# Mutating a helical minibinder against a Helicobacter Bro-N domain protein

The starting design was a 74-residue, three-helix minibinder that lay with its third helix across the target, a Bro-N domain-containing protein from Helicobacter.

Target sequence: MQLQVFNHKDLGQVRVIGDNENPLFCLRDICEVLEIGNVSDVKNAINREFEGGVDLIYPIQDSLGRTQQATFITEPQLYFVLMRSDKPKAKPFRQWVVNEVLPSC

Starting binder: MSEKEIIEELEKLFKDFFEVIAKSEDDEITEEEEEKSKKIMDFFKENKVNKNKSLRIHILIAGAGFLALLNKLN

In silico complex, binder last:
Amino acid sequence: MQLQVFNHKDLGQVRVIGDNENPLFCLRDICEVLEIGNVSDVKNAINREFEGGVDLIYPIQDSLGRTQQATFITEPQLYFVLMRSDKPKAKPFRQWVVNEVLPSC
Amino acid sequence: MSEKEIIEELEKLFKDFFEVIAKSEDDEITEEEEEKSKKIMDFFKENKVNKNKSLRIHILIAGAGFLALLNKLN
Repeated sequence: MQLQVFNHKDLGQVRVIGDNENPLFCLRDICEVLEIGNVSDVKNAINREFEGGVDLIYPIQDSLGRTQQATFITEPQLYFVLMRSDKPKAKPFRQWVVNEVLPSC
Repeated sequence: MSEKEIIEELEKLFKDFFEVIAKSEDDEITEEEEEKSKKIMDFFKENKVNKNKSLRIHILIAGAGFLALLNKLN
């Protein structure tokens, strides 16, 4: 599996592995961007909605060069996490995902 | 446009949109916010960002940051 890091100048890094067709997103990195401190709550929500749950655990190196086991989520699981927001101002983003992204997959 | 140029323009458009969002007291989309979101959606369509794996991922991560902003305001 190939590790890629997506950098956003204001949001930091998200570690992504897998091939170009099936990216896997580091759950902790996504939660950092979302500013969610309780990663387990997000993991539990995914486990309730997805058969098989969140069980993609892969070794990655931390900033000290130590190998750590990290949880990764699929692109559909990422959509589930993001689409749960019911904020009215998130509607254009939710509509883009539903109308443009999902049909193109 | 190159992928780098597309990302740079998107970040500019997102910054403008986030600044308007951060100033608003309304829970509903204001007229100015709707205008700026339309510019972003038009740019997505013009550059077919939903079909480019790297651009789509960049936008999803930026979207996560946007949701974090909304949660802090309310």

Helix 3 set I57 and I61 against a strand surface around target F6, L60 against target L78, Y79 and L82, and A64, L67 and A68 around target L34. Salt bridges flanked this hydrophobic stripe, from binder R56 to target E75 and from binder K72 to target E35. Helix 2 covered target P92 and W96, while the loop before it met target P88 and K89.

All structures and binding effects here were computed, not measured. A script chose the mutations and made each candidate from the template, meaning the best design so far.

## Candidate 1: E11Q

My read on E11Q was no real difference in predicted affinity. This helix 1 glutamate only grazed target H8 and K9, and the glutamine made no lasting contact, so the charge apparently contributed little in this pose. The starting design remained the template.

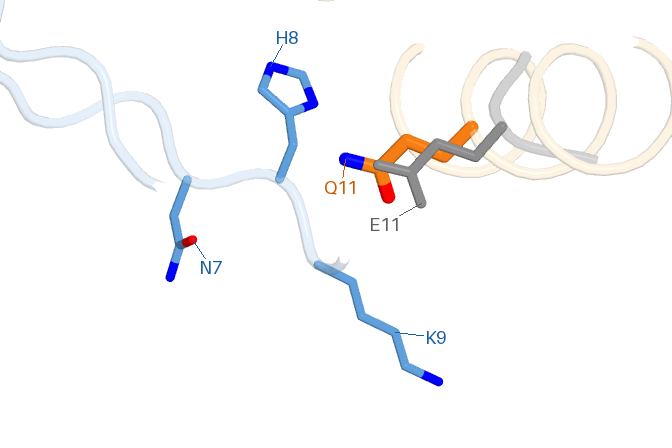
E11Q near target H8 and K9, with the old side chain in gray, the new one in orange and target residues in blue. Only one of the repeated predictions is pictured each time, with dashes for its possible hydrogen bonds; the description keeps to bonds found in a majority of the models.

## Candidate 2: I57T

Next to the template, the I57T variant was predicted to bind worse. In helix 3, isoleucine had rested on target F6, P23 and F25; threonine kept the aromatic rings but lost P23. A smaller side chain bearing a hydroxyl probably suited this greasy patch less well.

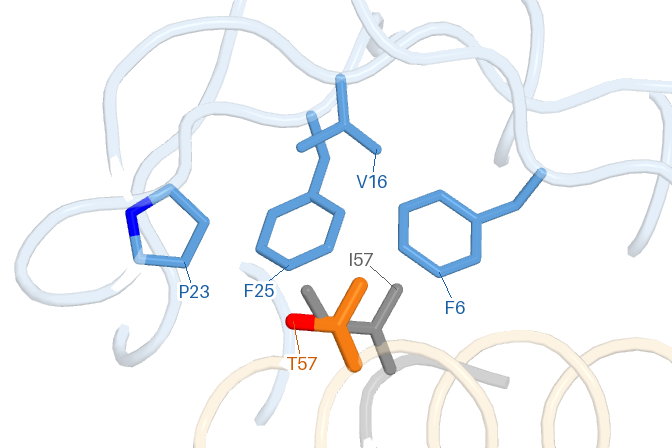
I57T beside target F6, V16, P23 and F25.

## Candidate 3: S24P

Applied to the template, S24P disfavored predicted binding. The serine, in the loop after helix 1, had hydrogen-bonded to target K89, and the variant could not be placed reliably. Proline lacks both a hydroxyl and a backbone NH, and may also have distorted the loop.

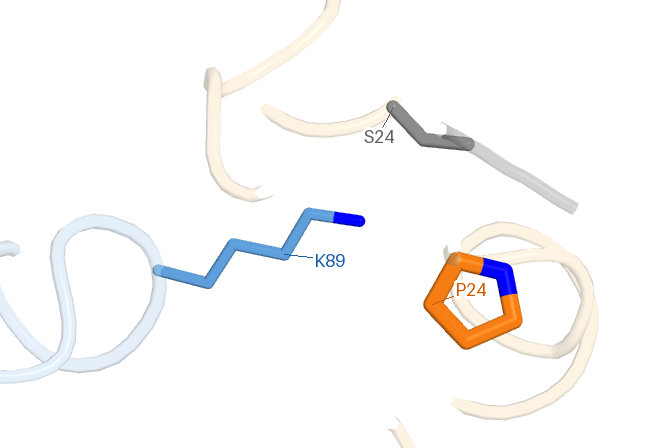
S24P beside target K89.

## Candidate 4: K48G, F66M, L69E

I read K48G, F66M and L69E together as a loss in predicted affinity. Binder F66 had leaned on target K89 and A90, whereas K48 in a loop and L69 in helix 3 had no stable target partner. No dependable pose emerged, so I could not separate losing the ring from effects on the binder's own fold.

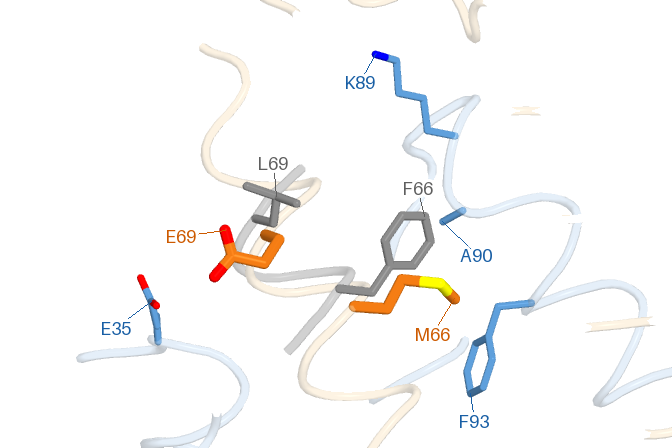
F66M and L69E with target E35, K89, A90 and F93.

## Candidate 5: A64S

Compared with the template, A64S was expected to bind worse. The helix 3 alanine had sat against target V33 and L34, and with serine the binder's placement became uncertain. I suspect that burying a hydroxyl against those aliphatic side chains was costly.

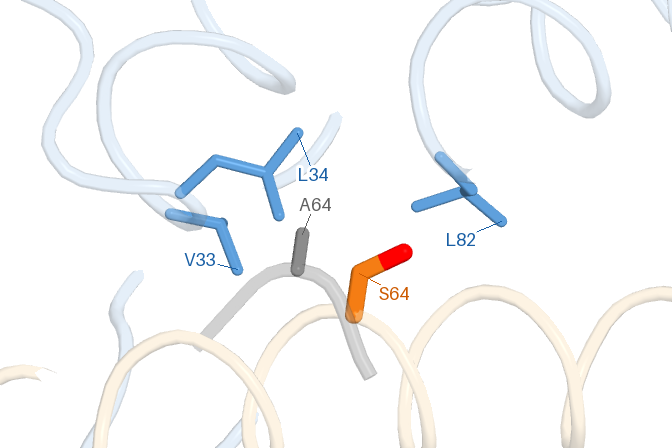
A64S beside target V33, L34 and L82.

## Candidate 6: I59F

Introducing I59F favored predicted binding, and this became the template. Both side chains reached from helix 3 to target W96, but phenylalanine offered the indole a broader, aromatic partner, which plausibly explains the gain. The surrounding packing shifted too: binder F14 and I40 joined W96 as F44 left it.

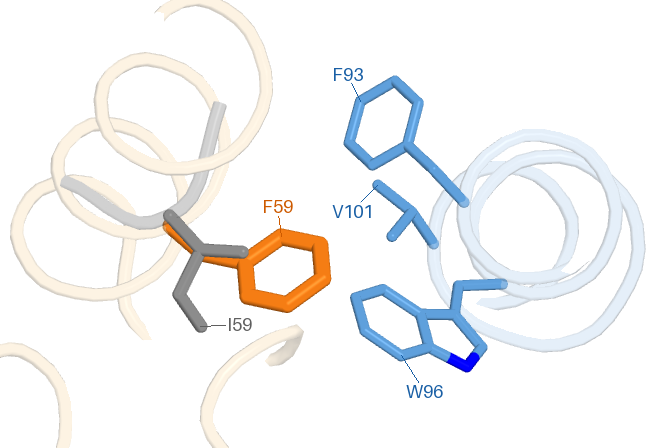
I59F beside target F93, W96 and V101.

## Candidate 7: E11G, M41L, I57V, A62V

My reading of E11G, M41L, I57V and A62V was a drop in computed affinity. Glycine gave up the contact between binder E11 and target H8. The others kept their target partners: W96 and E100 for position 41, F6 and F25 for 57, and a light brush with H8 and L11 for 62. Binder L67 also slipped off target L34. Looser packing or a glycine-weakened helix 1 could have been responsible.

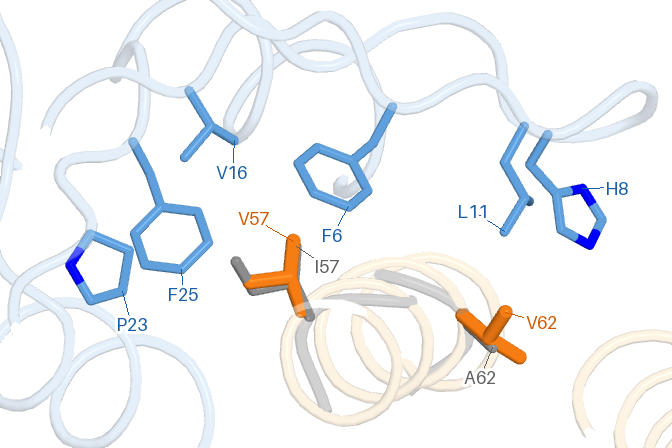
I57V and A62V with target F6, H8, L11 and F25.

## Candidate 8: S37G

Against the template, S37G was predicted to bind better, and it was carried forward. The helix 2 serine had pressed on target W96, which glycine only skimmed, while binder F44 gained target E100 and binder L70 gained target K87. Removing the side chain may have let the binder settle around the bulky tryptophan.

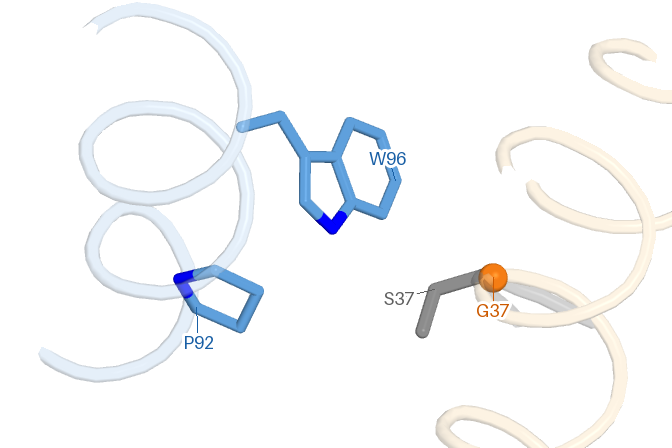
S37G beside target P92 and W96.

## Candidate 9: F14Y, F59K, L70I

Together, F14Y, F59K and L70I strongly disfavored modelled binding and left no trustworthy pose. Binder F14 had touched target W96, F59 had nestled among target F93, W96 and V101, and L70 had lain along target K87, K89 and A90. Lysine in the aromatic cluster was my main suspect, though it was not tested alone.

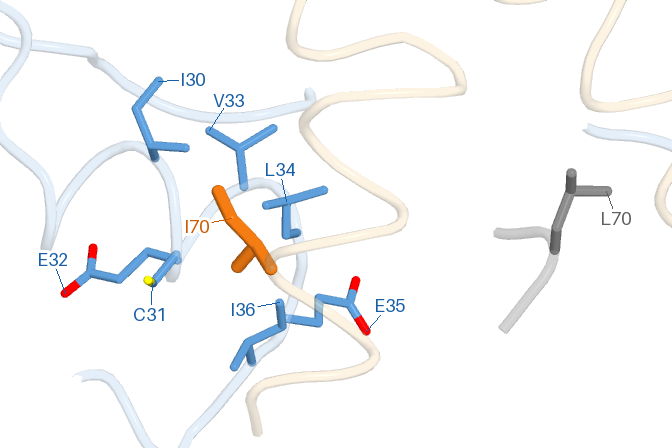
L70I, with the variant laid onto the earlier design's pose, and target residues I30 through I36.

## Candidate 10: L60H

I read L60H as a large loss in predicted affinity. Leucine had met target L78, Y79 and L82 at the heart of the interface, and the variant found no convincing placement. With its neighbors unchanged, the flat, polar imidazole probably could not replace that hydrophobic packing.

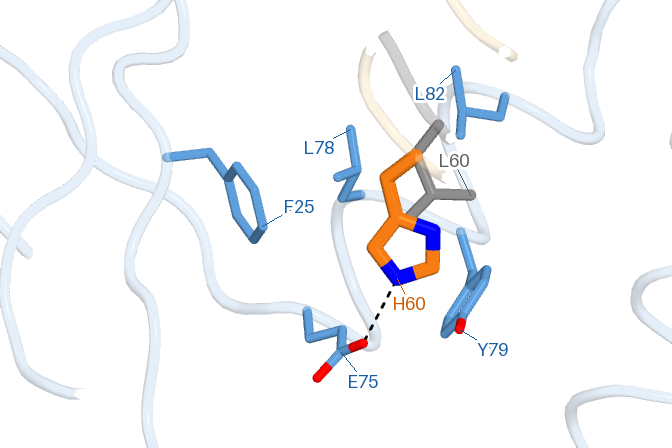
L60H among target F25, E75, L78, Y79 and L82.

## Candidate 11: I29F, S54D, K72E

Next to the template, the I29F, S54D and K72E variant was predicted to bind far worse. Binder I29, in the first loop, had contacted target K89 and P92; in helix 3, S54 had grazed target F6 and K72 had paired with target E35. Reversing that charge could have turned attraction into repulsion, but without a reliable pose the blame stayed unassigned.

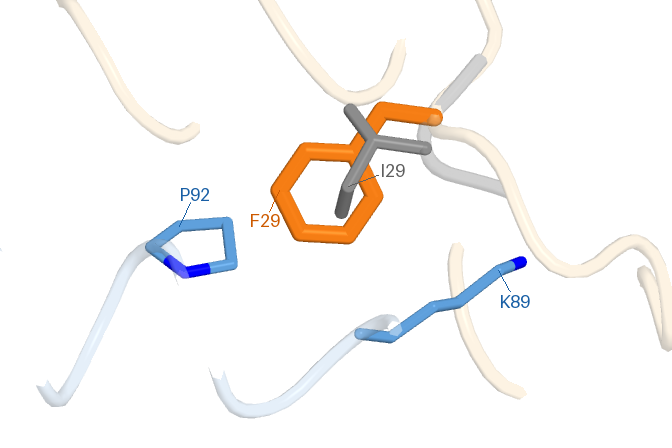
I29F near target K89 and P92, with the variant laid onto the earlier design's pose.

## Candidate 12: F59R

On its own, F59R strongly disfavored predicted binding. It put a charge where phenylalanine had packed with target F93, W96 and V101, and no well-defined complex resulted. Arginine can stack on aromatic rings, but the cost of burying it presumably dominated, consistent with the earlier candidate carrying lysine here.

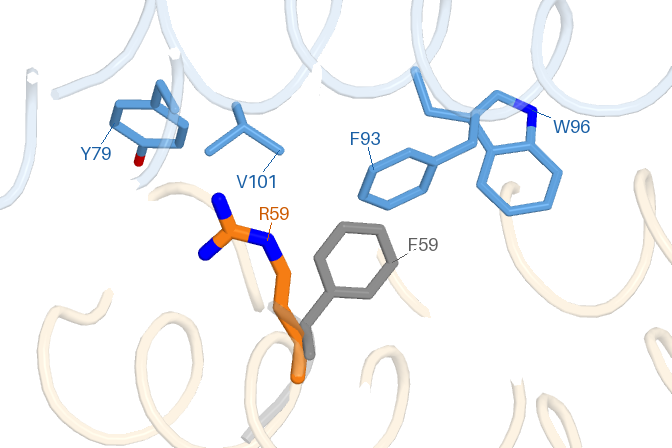
F59R near target Y79, F93, W96 and V101, with the variant laid onto the earlier design's pose.

## Candidate 13: R56E, H58Q, A64P, L70I

My read on R56E, H58Q, A64P and L70I was a steep fall in predicted affinity. All lay in helix 3, where R56 had bridged to target E75, H58 had met target F6, A64 target V33 and L34, and L70 the stretch around target K89. The new pose was unresolved. Both the charge reversal and a mid-helix proline were plausible causes.

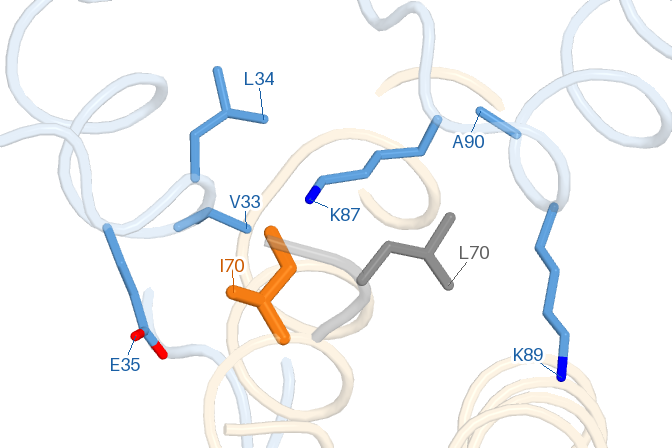
L70I, with the variant laid onto the earlier design's pose, and target L34, E35, K87, K89 and A90.

## Candidate 14: D27T, K38R, S54K, L67M

Relative to the template, the D27T, K38R, S54K and L67M variant bound better in the prediction and replaced it. Binder K54 packed against target F6, which serine had hardly reached. Binder M67 kept target L34 and F93 while exchanging L82 for A90. Position 27 still only brushed target P88 and K89, and 38 made no steady contact. The contacts pointed toward the long, flexible helix 3 side chains, although neither mutation was isolated.

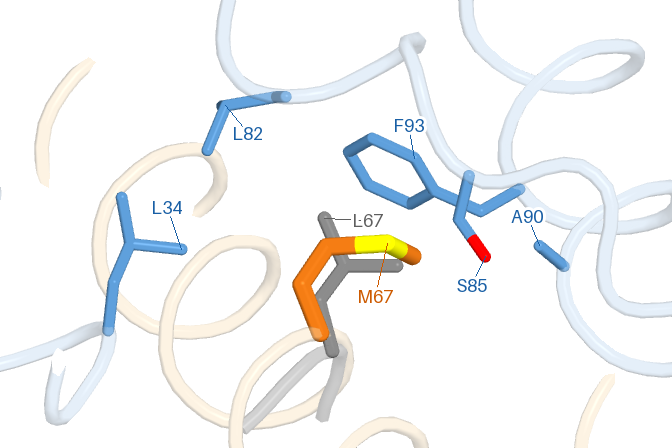
L67M among target L34, L82, S85, A90 and F93.

## Candidate 15: E11I, M41Y, I57T, K72R

Applied to the template, E11I, M41Y, I57T and K72R heavily disfavored computed binding. The original residues had engaged, respectively, target H8, the W96 and E100 surface, the F6 patch and E35. The variant had no credible pose to inspect. I57T had already hurt alone, and the others may have compounded it.

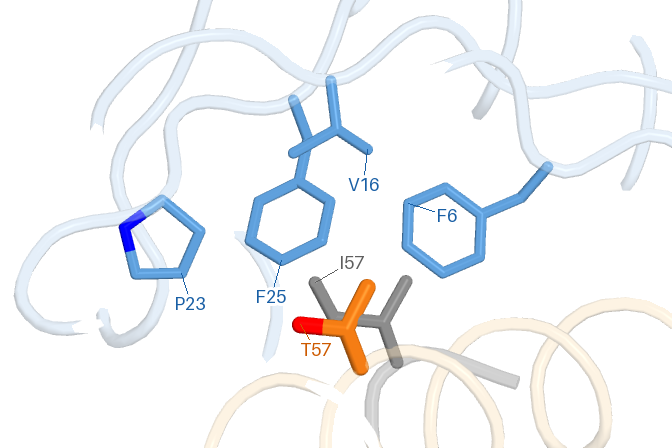
I57T with target F6, V16, P23 and F25.

## Candidate 16: K15Y, A64L, G65I, A68N

I read K15Y, A64L, G65I and A68N as a large loss in expected affinity. Binder L64 stayed on target V33 and L34, I65 reached target H8 and L11, and Y15 had no steady partner. Position 68 left target L34 and E35 for V33 and a hydrogen bond to the L11 backbone. These contacts did not explain the loss. Extra bulk under helix 3 may have shifted the binder, since its first loop lost contacts with target P88 and K89.

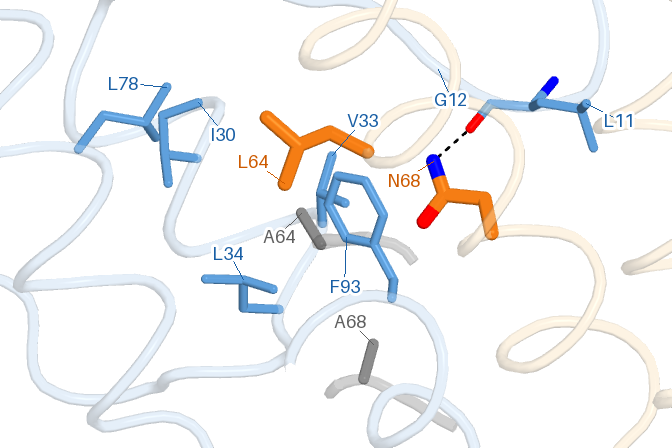
A64L and A68N with target L11, V33 and L34.

## Candidate 17: I29M, L60H, G63L

Next to the template, the I29M, L60H and G63L variant was predicted to bind better, and all three were kept. Binder G63 had scarcely reached target F93, whereas leucine contacted Y79, L82, F93 and W96. Binder H60 retained target L78 and Y79, gave up L82, added F25 and E75, and hydrogen-bonded to Y79. In the loop, M29 extended from target P92 to Q95 and W96.

L60H alone had been very damaging on an earlier template. My inference was that L63 took over the hydrophobic packing near target L82, freeing histidine for a polar role, though M29 or the intervening mutations could also have mattered.

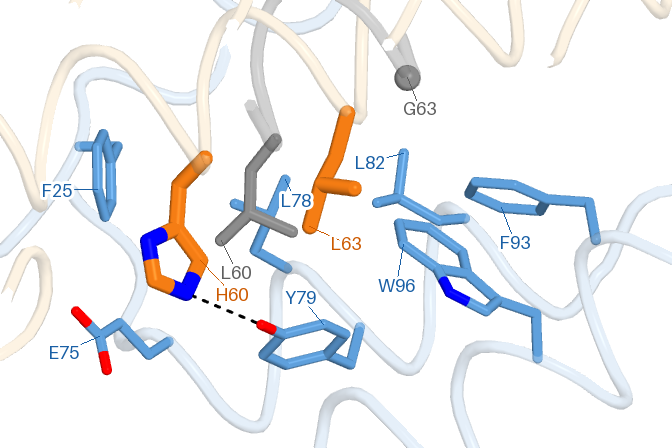
L60H and G63L among target F25, E75, Y79, L82, F93 and W96.

## Candidate 18: L13T, F14V, T27G, K72E

Combined, L13T, F14V, T27G and K72E strongly disfavored predicted binding. Valine at binder position 14 lost target W96, G27 loosened from target P88, and position 13 remained outside the interface. Binder E72 hydrogen-bonded to target S85 in place of lysine's salt bridge to E35. That exchange, along with thinner packing from helix 1, may account for the decline.

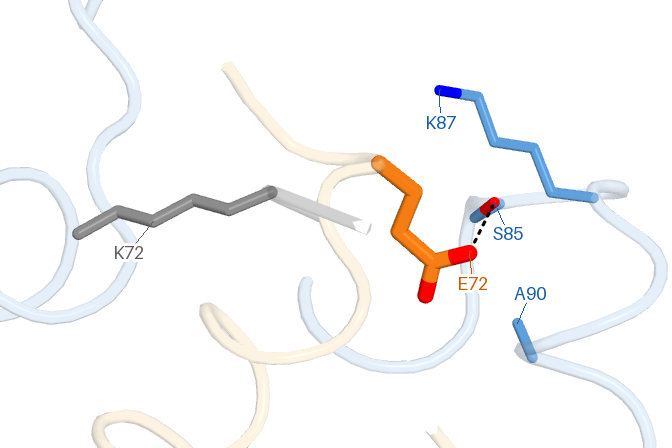
K72E near target S85, K87 and A90, with the old binder laid onto the new pose.

## The final design and what the target wants

The best design was candidate 17, carrying D27T, I29M, S37G, K38R, S54K, I59F, L60H, G63L and L67M. It had a confidently modelled interface and was predicted to bind far better than the start.

Final binder: MSEKEIIEELEKLFKDFFEVIAKSEDTEMTEEEEEKGRKIMDFFKENKVNKNKKLRIHFHIALAGFMALLNKLN

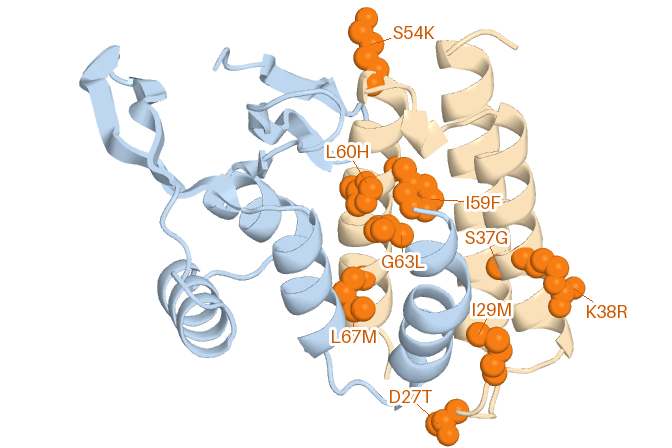
The final complex, with the target in pale blue, the binder in pale orange and side chains that differ from the start as orange spheres.

The predictions favored a largely hydrophobic helix 3 as the main binding surface. Around target F93, W96 and V101, they preferred phenylalanine at binder position 59 and glycine at 37, the two gains shown individually, with binder F14, M29, I40 and M41 enclosing the tryptophan. Isoleucine at 57 suited the target's F6 patch, and a small, nonpolar alanine at 64 suited target L34. Histidine at 60, facing target Y79, was favored only in the combination that included L63 and M29; binder K54 and M67 likewise arrived in a group.

At the edges, the favored designs kept binder R56 and K72 opposite target E75 and E35, although these charges were only ever reversed alongside other mutations. The predictions argued against positive charge at 59, small polar residues at 57 or 64, proline at 24 and an unsupported histidine at 60. More tentatively, they favored keeping the ring at 14 and avoiding proline or added bulk where helix 3 passed close to target V33 and L34.